Q: The target is small ribosomal subunit protein bS6 from Candidatus Omnitrophota: MKKYEAMFIVRPDLKEEDKNAVLKGIKDQVVKHQGTVTQDQVWAERRKLAYDLFPIGGGTRYKEGLYYLVNFDVDPLVVNTLKSAYGLNENILRYIILKIDEKKAA

The starting nanobody, numbered sequentially like the target, is: QVQLQESGGGLVQPGGSLRLSCAASGFTLYDRFLRWYRQAPGEEREFVAFIFSVVGYTNYADSVKGRFTISRDNGKNTLYLQMNSLKPEDTAVYFCVAIDWDATESWGQGTQVTVSS

This is the structural model for those sequences.
């Protein structure tokens, strides 16, 4: 198990129920692969993007997004599976998963 | 041409302080994932601190919490690491890293910090 932090940009134009389902789905992917979500937080509901984003598969151009942070522990071998699942989600405009490296014990 | 240049390293006594700077040219640090790493001789590179200033998120390695502060200056395109209460085990080459959303990394050349009596 290694520690990760992930940032997601989600469509800002979802109804509250659909937004909650997307955020839950992000966490459920971690749990589905025997990971543990240690923290999650919406950092912005609708924040201007540095550049326009398009959903995977094309469509509407977005100038704003919802920023969602998730910290989780997962087996490193699962990370590419998580990336594949998130990359197929049309409601996730962008994501990044970053490993938190810790110093090894001497 | 994307470049990061660290500065502010040096020799300091235990308990002392240093402020590291990382100046970016050829790109803006806004909307980048910014980290400090360090590497001592014969050891693996280790995470020190992280900032994503679009939303004000910061995170620190346990070994530096309460002693180090990562920050970014508005308008100067510069990342900082304030290091207080320095210990000999903080001796390392310190690198700044900017990470794009596509996980592309831009690394500085590093600045040496030596904590010794």
């Amino acid at each position: 198990m290694k520690k990760y932090e992930a940032m997601f940009i989600v469509r800002p134009d979802l109804k509250e129920e659909d937004k909650n389902a997307v955020l839950k789905g992000i966490k459920d992917q971690v749990v589905k692969h025997q990971g543990t979500v240690t923290q999650d937080q919406v950092w912005a509901e609708r924040r201007k993007l540095a550049y326009d984003l398009f959903p995977i598969g094309g469509g509407t151009r977005y100038k704003e997004g919802l920023y969602y942070l998730v910290n989780f522990d997962v087996d490193p071998l699962v990370v590419n599976t998580l990336k594949s699942a998130y990359g197929l989600n049309e409601n996730i405009l962008r994501y990044i998963i970053l490993k938190i490296d810790e110093k090894k014990a001497a | 041409q994307v470049q990061l240049q660290e500065s502010g390293g040096g020799l300091v006594q235990p308990g002392g302080s240093l402020r590291l700077s990382c100046a970016a040219s050829g790109f803006t640090l806004y909307d980048r994932f910014l980290r400090w790493y360090r590497q001592a001789p014969g050891e693996e590179r280790e995470f020190v601190a992280f900032i994503f200033s679009v939303v004000g998120y910061t995170n620190y390695a346990d070994s530096v919490k309460g002693r180090f502060t990562i920050s970014r200056d508005n308008g100067k395109n510069t990342l900082y690491l304030q290091m207080n209460s320095l210990k000999p085990e903080d001796t390392a080459v310190y690198f700044c890293v900017a990470i794009d959303w596509d996980a592309t990394e831009s690394w500085g050349q590093g600045t040496q910090v030596t904590v010794s009596s």

A: All structures and changes in binding here are computed, not measured.

Q: What's the binding verdict on the nanobody replacements R35L and G56K?

A: Indifferent: no real change is predicted. In CDR1, leucine cannot make R35's hydrogen bond to the target's K99 backbone, but the binder's Y37 takes it up, perhaps compensating. Position 56 in CDR2 makes no lasting contact either way. The starting design remains the reference.

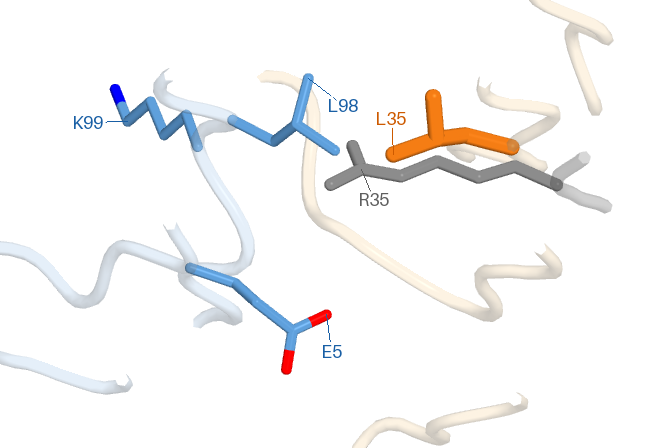
R35L near target E5, L98 and K99, with the old side chain gray, the new one orange and target residues blue. In every panel, a dashed line is a polar contact in that particular model; only those that persist from model to model count as bonds in the text.

Q: Classify the D31S, Y57F mutant as affinity-enhancing, affinity-reducing or neutral.

A: Affinity-reducing, by prediction. In CDR1, D31 rests against target A50, which serine only grazes. In CDR2, F57 still lies against target W43 and L69 but, lacking a hydroxyl, loses the hydrogen bond and packing with E5. Either replacement could be responsible.

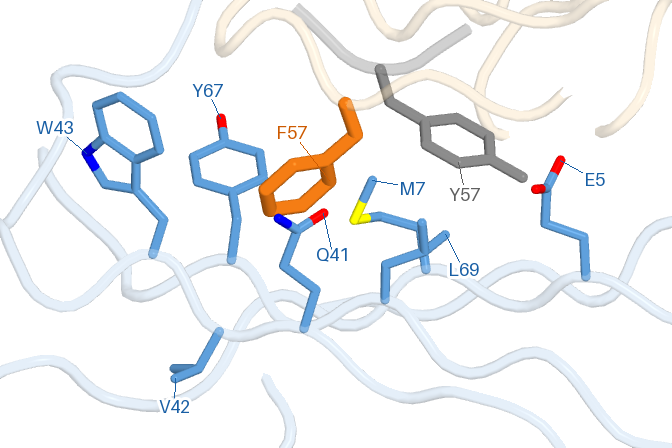
Y57F with target E5, W43 and L69.

Q: Say whether Y57F alone raises binding.

A: It doesn't; predicted binding is flat. The ring again keeps target W43 and L69 while losing E5, so the hydroxyl seems dispensable here. The previous loss therefore probably comes from D31S or from the pairing.

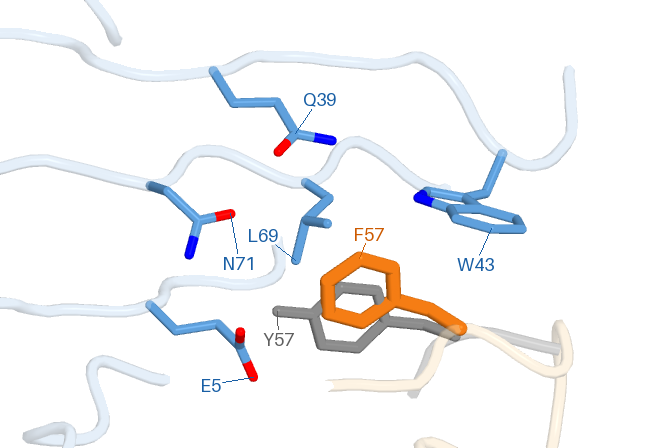
Y57F amid target E5, W43, L69 and N71.

Q: What's the verdict on F52L with V54W?

A: Unfavorable: weaker predicted binding. In the reference's CDR2, F52 sits against target M7 and Y67, while V54 touches Y67 and hydrogen-bonds to R47 through its backbone. The mutant cannot be placed reliably on the target, so a lost ring or added crowding can only be guessed at.

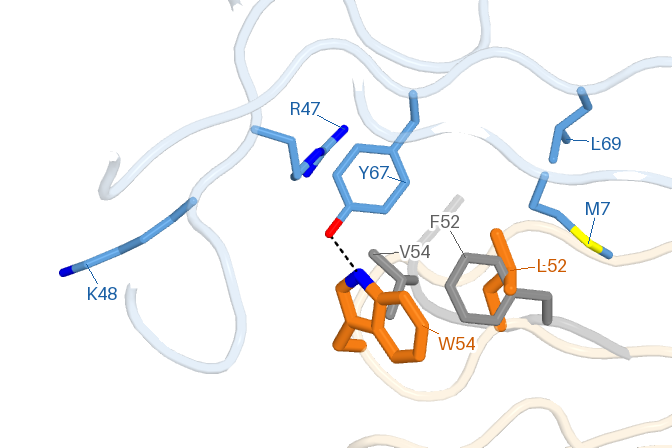
F52L and V54W near target M7, R47 and Y67.

Q: How would you classify I99S?

A: As affinity-reducing in the model. In CDR3, I99 only brushes target I96 and L98, and serine has no stable contact. The binder's R35 also loses its bond to the target's K99 backbone. Isoleucine may suit this nonpolar patch and help hold its neighbors in place.

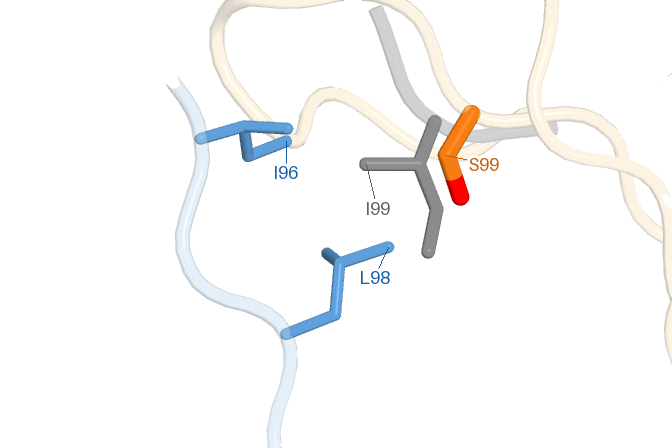
I99S beside target I96 and L98.

Q: Do D100V and W101I together raise binding?

A: They don't; they lower predicted binding sharply. In the reference's CDR3, D100 just reaches target I96, while W101 spreads across M7, I9, R94, Y95 and I96. No dependable binding arrangement emerges for the mutant. Losing the broad tryptophan ring is a plausible cause, though D100V may contribute.

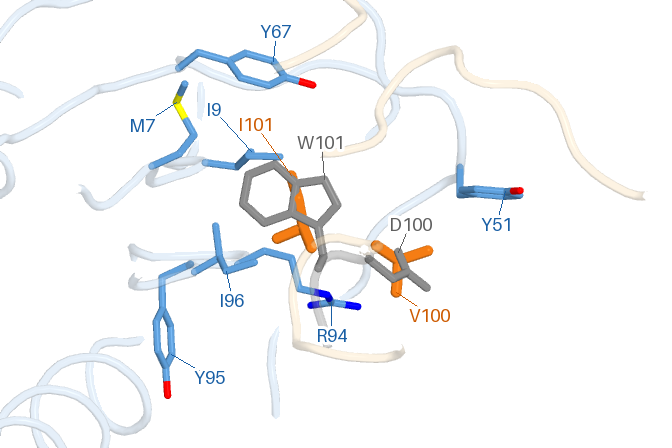
D100V and W101I near target M7, I9, R94, Y95 and I96.

Q: And the verdict on Y30L?

A: Indifferent: no real change is expected. Y30 in CDR1 leans on target A50, and leucine gives up that contact, which seems to contribute little at this stage.

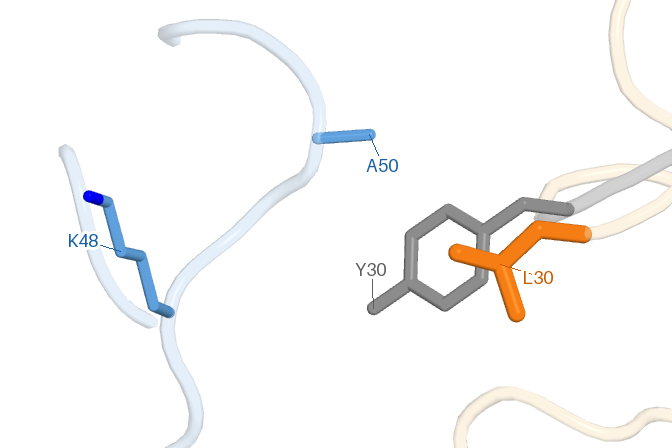
Y30L beside target K48 and A50.

Q: Which class does F50N with F52W fall into?

A: Neutral, as modelled. In CDR2, F50 lies against target E5 and L98, whereas asparagine hardly reaches E5. W52 keeps target M7 but trades Y67 for I96. Gains and losses may cancel, and the reference is still the starting design.

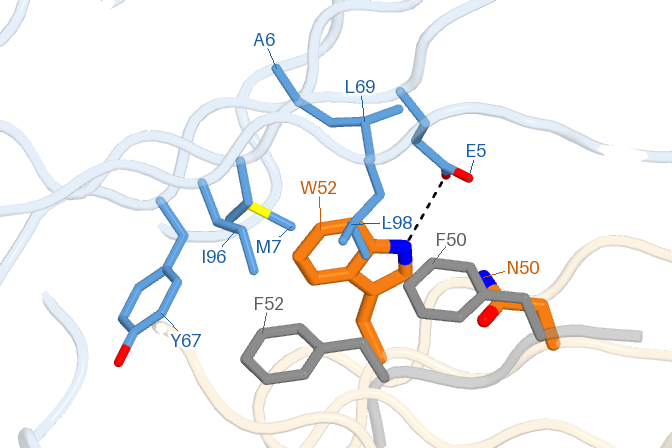
F50N and F52W with target E5, M7, Y67, I96 and L98.

Q: Say whether F52W with G56S raises binding.

A: It does, by a large predicted margin. W52 keeps target M7 and Y67 and extends to Y68 and L69. The binder's F50 also gains target M7, and W101 gains F8. The wider ring may fill this surface better, but S56, despite having no persistent contact, could influence the loop's shape, so neither gets sole credit. This mutant becomes the reference.

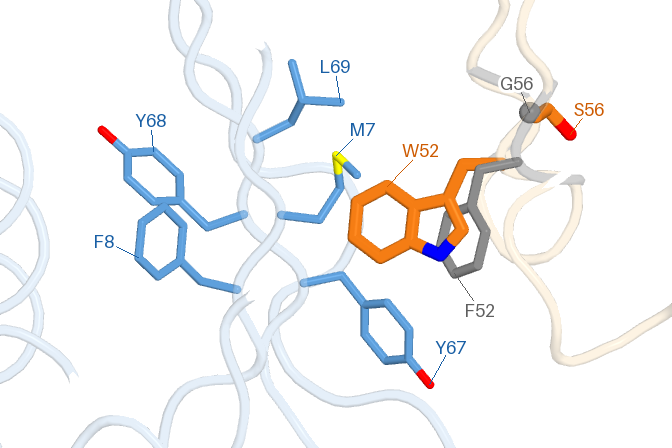
F52W and G56S with target M7, Y67, Y68 and L69.

Q: What's the verdict on Y57L with N59S?

A: Unfavorable: much weaker predicted binding. L57 still meets target W43 and L69 but loses the hydrogen bond to E5, while S59 preserves N59's bond to that glutamate. The binder's R35 loses its salt bridge to target E5, and W101 loses F8. Since phenylalanine is tolerated at 57, the missing ring may matter more than the hydroxyl, though N59S is not tested alone.

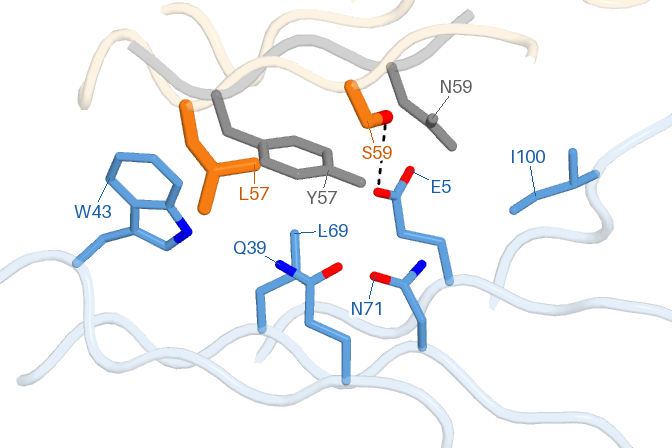
Y57L and N59S with target E5, W43 and L69.

Q: Classify the F50T, W52F mutant.

A: Affinity-enhancing, according to the prediction. T50 gives up F50's contact with target M7 but adds a hydrogen bond to E5, and a small hydroxyl-bearing side chain plausibly suits that carboxylate. Restoring F52 keeps target M7 and Y67 while releasing Y68 and L69, so tryptophan's extra reach seems unnecessary in this setting. This is the new reference, carrying F50T and G56S.

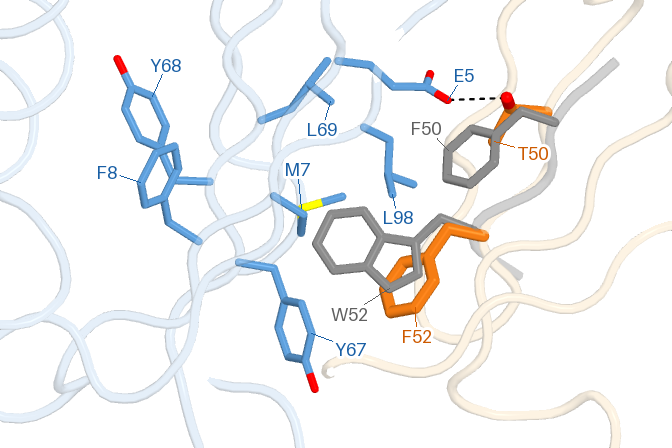
F50T and W52F with target E5, M7, Y67 and L69.

Q: Does R35E with N59Y raise binding?

A: It doesn't; it lowers predicted binding greatly. R35 forms a salt bridge with target E5, lies against L98 and bonds to the K99 backbone. Glutamate loses all of this and puts a negative charge beside E5, while Y59 drops N59's hydrogen bond to E5. Repulsion is a likely contributor, since uncharged leucine at 35 is tolerated in an earlier mutant.

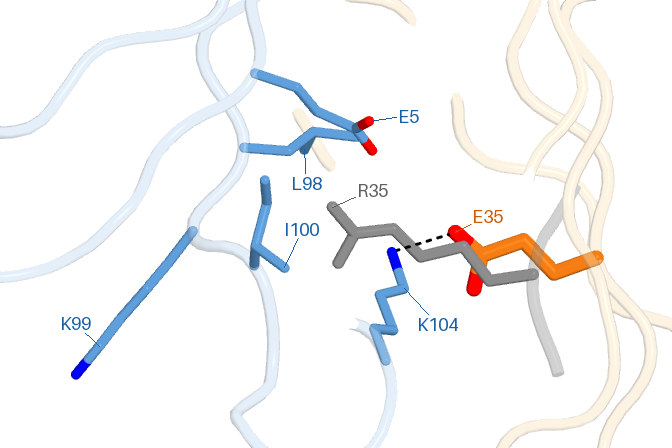
R35E near target E5, L98 and K99.

Q: What's the binding verdict on V54P?

A: Indifferent: no real change is computed. Proline keeps the backbone hydrogen bond to target R47 but loses valine's packing against R47 and Y67, which suggests that packing is dispensable. The binder's N59 also lets go of target E5. The reference keeps valine.

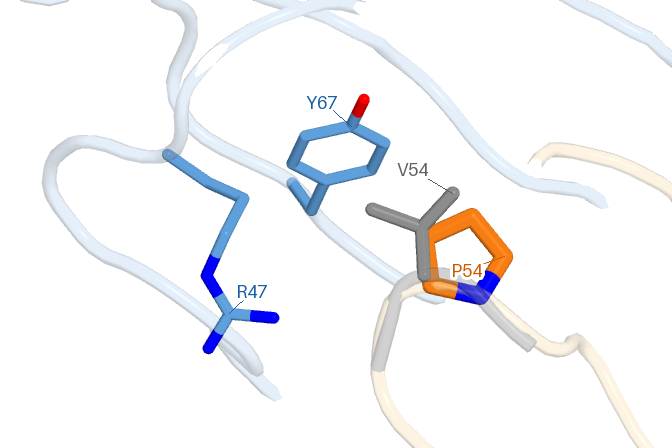
V54P beside target R47 and Y67.

Q: How is N59K classified?

A: Affinity-reducing, by prediction. Lysine lies against target I100 instead of pairing with E5, and the binder's F47 and A61 lose target D101 and E102. The hydrogen bond to E5 also disappears with V54P at no evident cost, so the longer side chain disturbing its surroundings may be the better explanation.

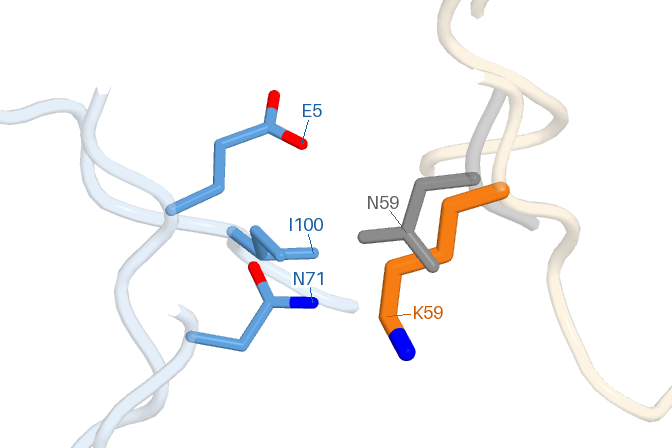
N59K with target E5, N71 and I100.

Q: Say whether F33W with R35K raises binding.

A: It doesn't; predicted binding falls. In CDR1, W33 keeps F33's contacts with target M7, I96 and L98 and adds E5, A6 and L69. K35 retains the salt bridge to E5 but loses L98 and the K99 backbone. Framework contacts with target I100 and K103 also vanish. The larger ring may shift the fit, but the two replacements cannot be separated.

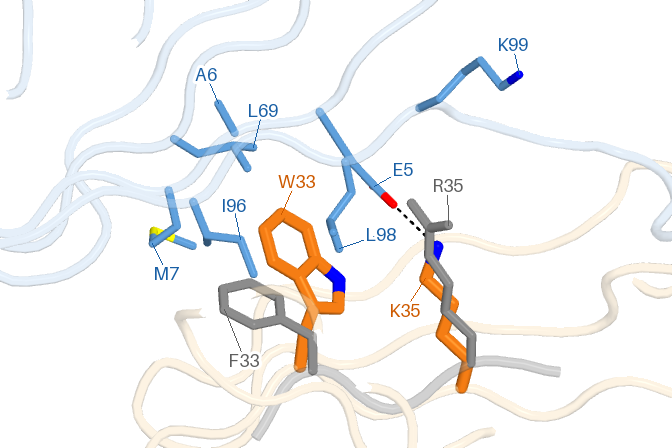
F33W and R35K with target E5, M7, I96, L98 and K99.

Q: What's the verdict on V54A?

A: Favorable: stronger predicted binding. Alanine keeps the backbone bond to target R47 and the contact with Y67, shedding only valine's packing on R47. In the binder's CDR1, Y30 gains target A50 and a hydrogen bond to the K48 backbone, and D31 bonds to the A50 backbone. A lone methyl may let both loops settle closer in a way that valine and proline do not. This mutant becomes the reference.

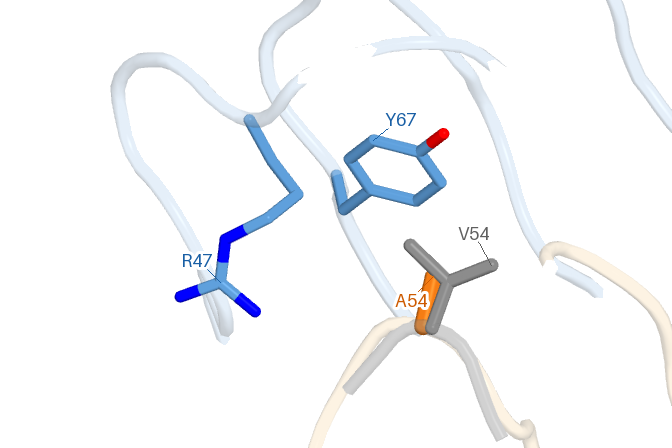
V54A beside target R47 and Y67.

Q: Classify the Y30Q, Y57G mutant.

A: Strongly affinity-reducing, in the model. Q30 loses target K48 and A50. Glycine at 57 scarcely reaches target W43, where tyrosine covers E5, W43 and L69 and hydrogen-bonds to E5 and N71. The binder's D31 also loses its bonds to target A50 and Y67. Removing the ring at 57 probably costs much, though Y30Q may share the blame.

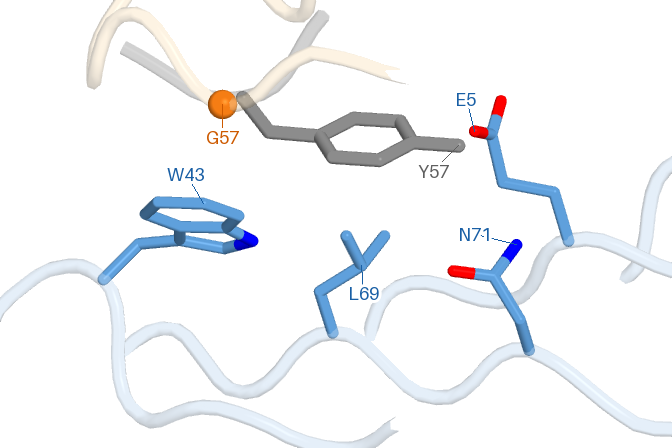
Y57G with target E5, W43, L69 and N71.

Q: Which design is best overall?

A: The one carrying F50T, V54A and G56S. It is predicted to bind far better than the start, with a confidently modelled interface. Its sequence is: QVQLQESGGGLVQPGGSLRLSCAASGFTLYDRFLRWYRQAPGEEREFVATIFSAVSYTNYADSVKGRFTISRDNGKNTLYLQMNSLKPEDTAVYFCVAIDWDATESWGQGTQVTVSS

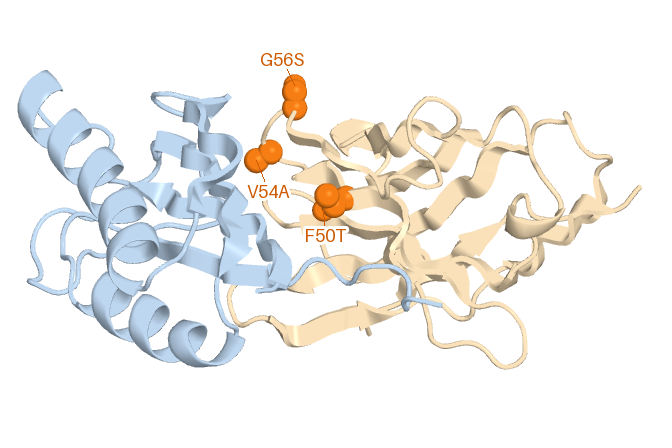
The final complex, with the target pale blue, the binder pale orange and side chains that differ from the start as orange spheres.

Q: What does this target want from a binder?

A: The predictions favor aromatic side chains across its strands: the binder's F33 and F52 around target M7, W101 over I9 and R94 to I96, and a ring at 57 against W43 and L69. Nonpolar I99 suits target L98. Around target E5 they favor positive or hydrogen-bonding partners, supplied by the binder's R35, T50 and Y57. Beside the target's R47 to A50 loop they favor a small alanine at 54, with Y30 and D31 bonding to the backbone. Serine at 56 is part of the best design, though its own contribution is uncertain.

They disfavor serine at binder position 99 and lysine at 59. On the evidence of paired replacements, they also argue against a negative charge at 35, losing the ring at 52, 57 or 101, and tryptophan at 33 or 54.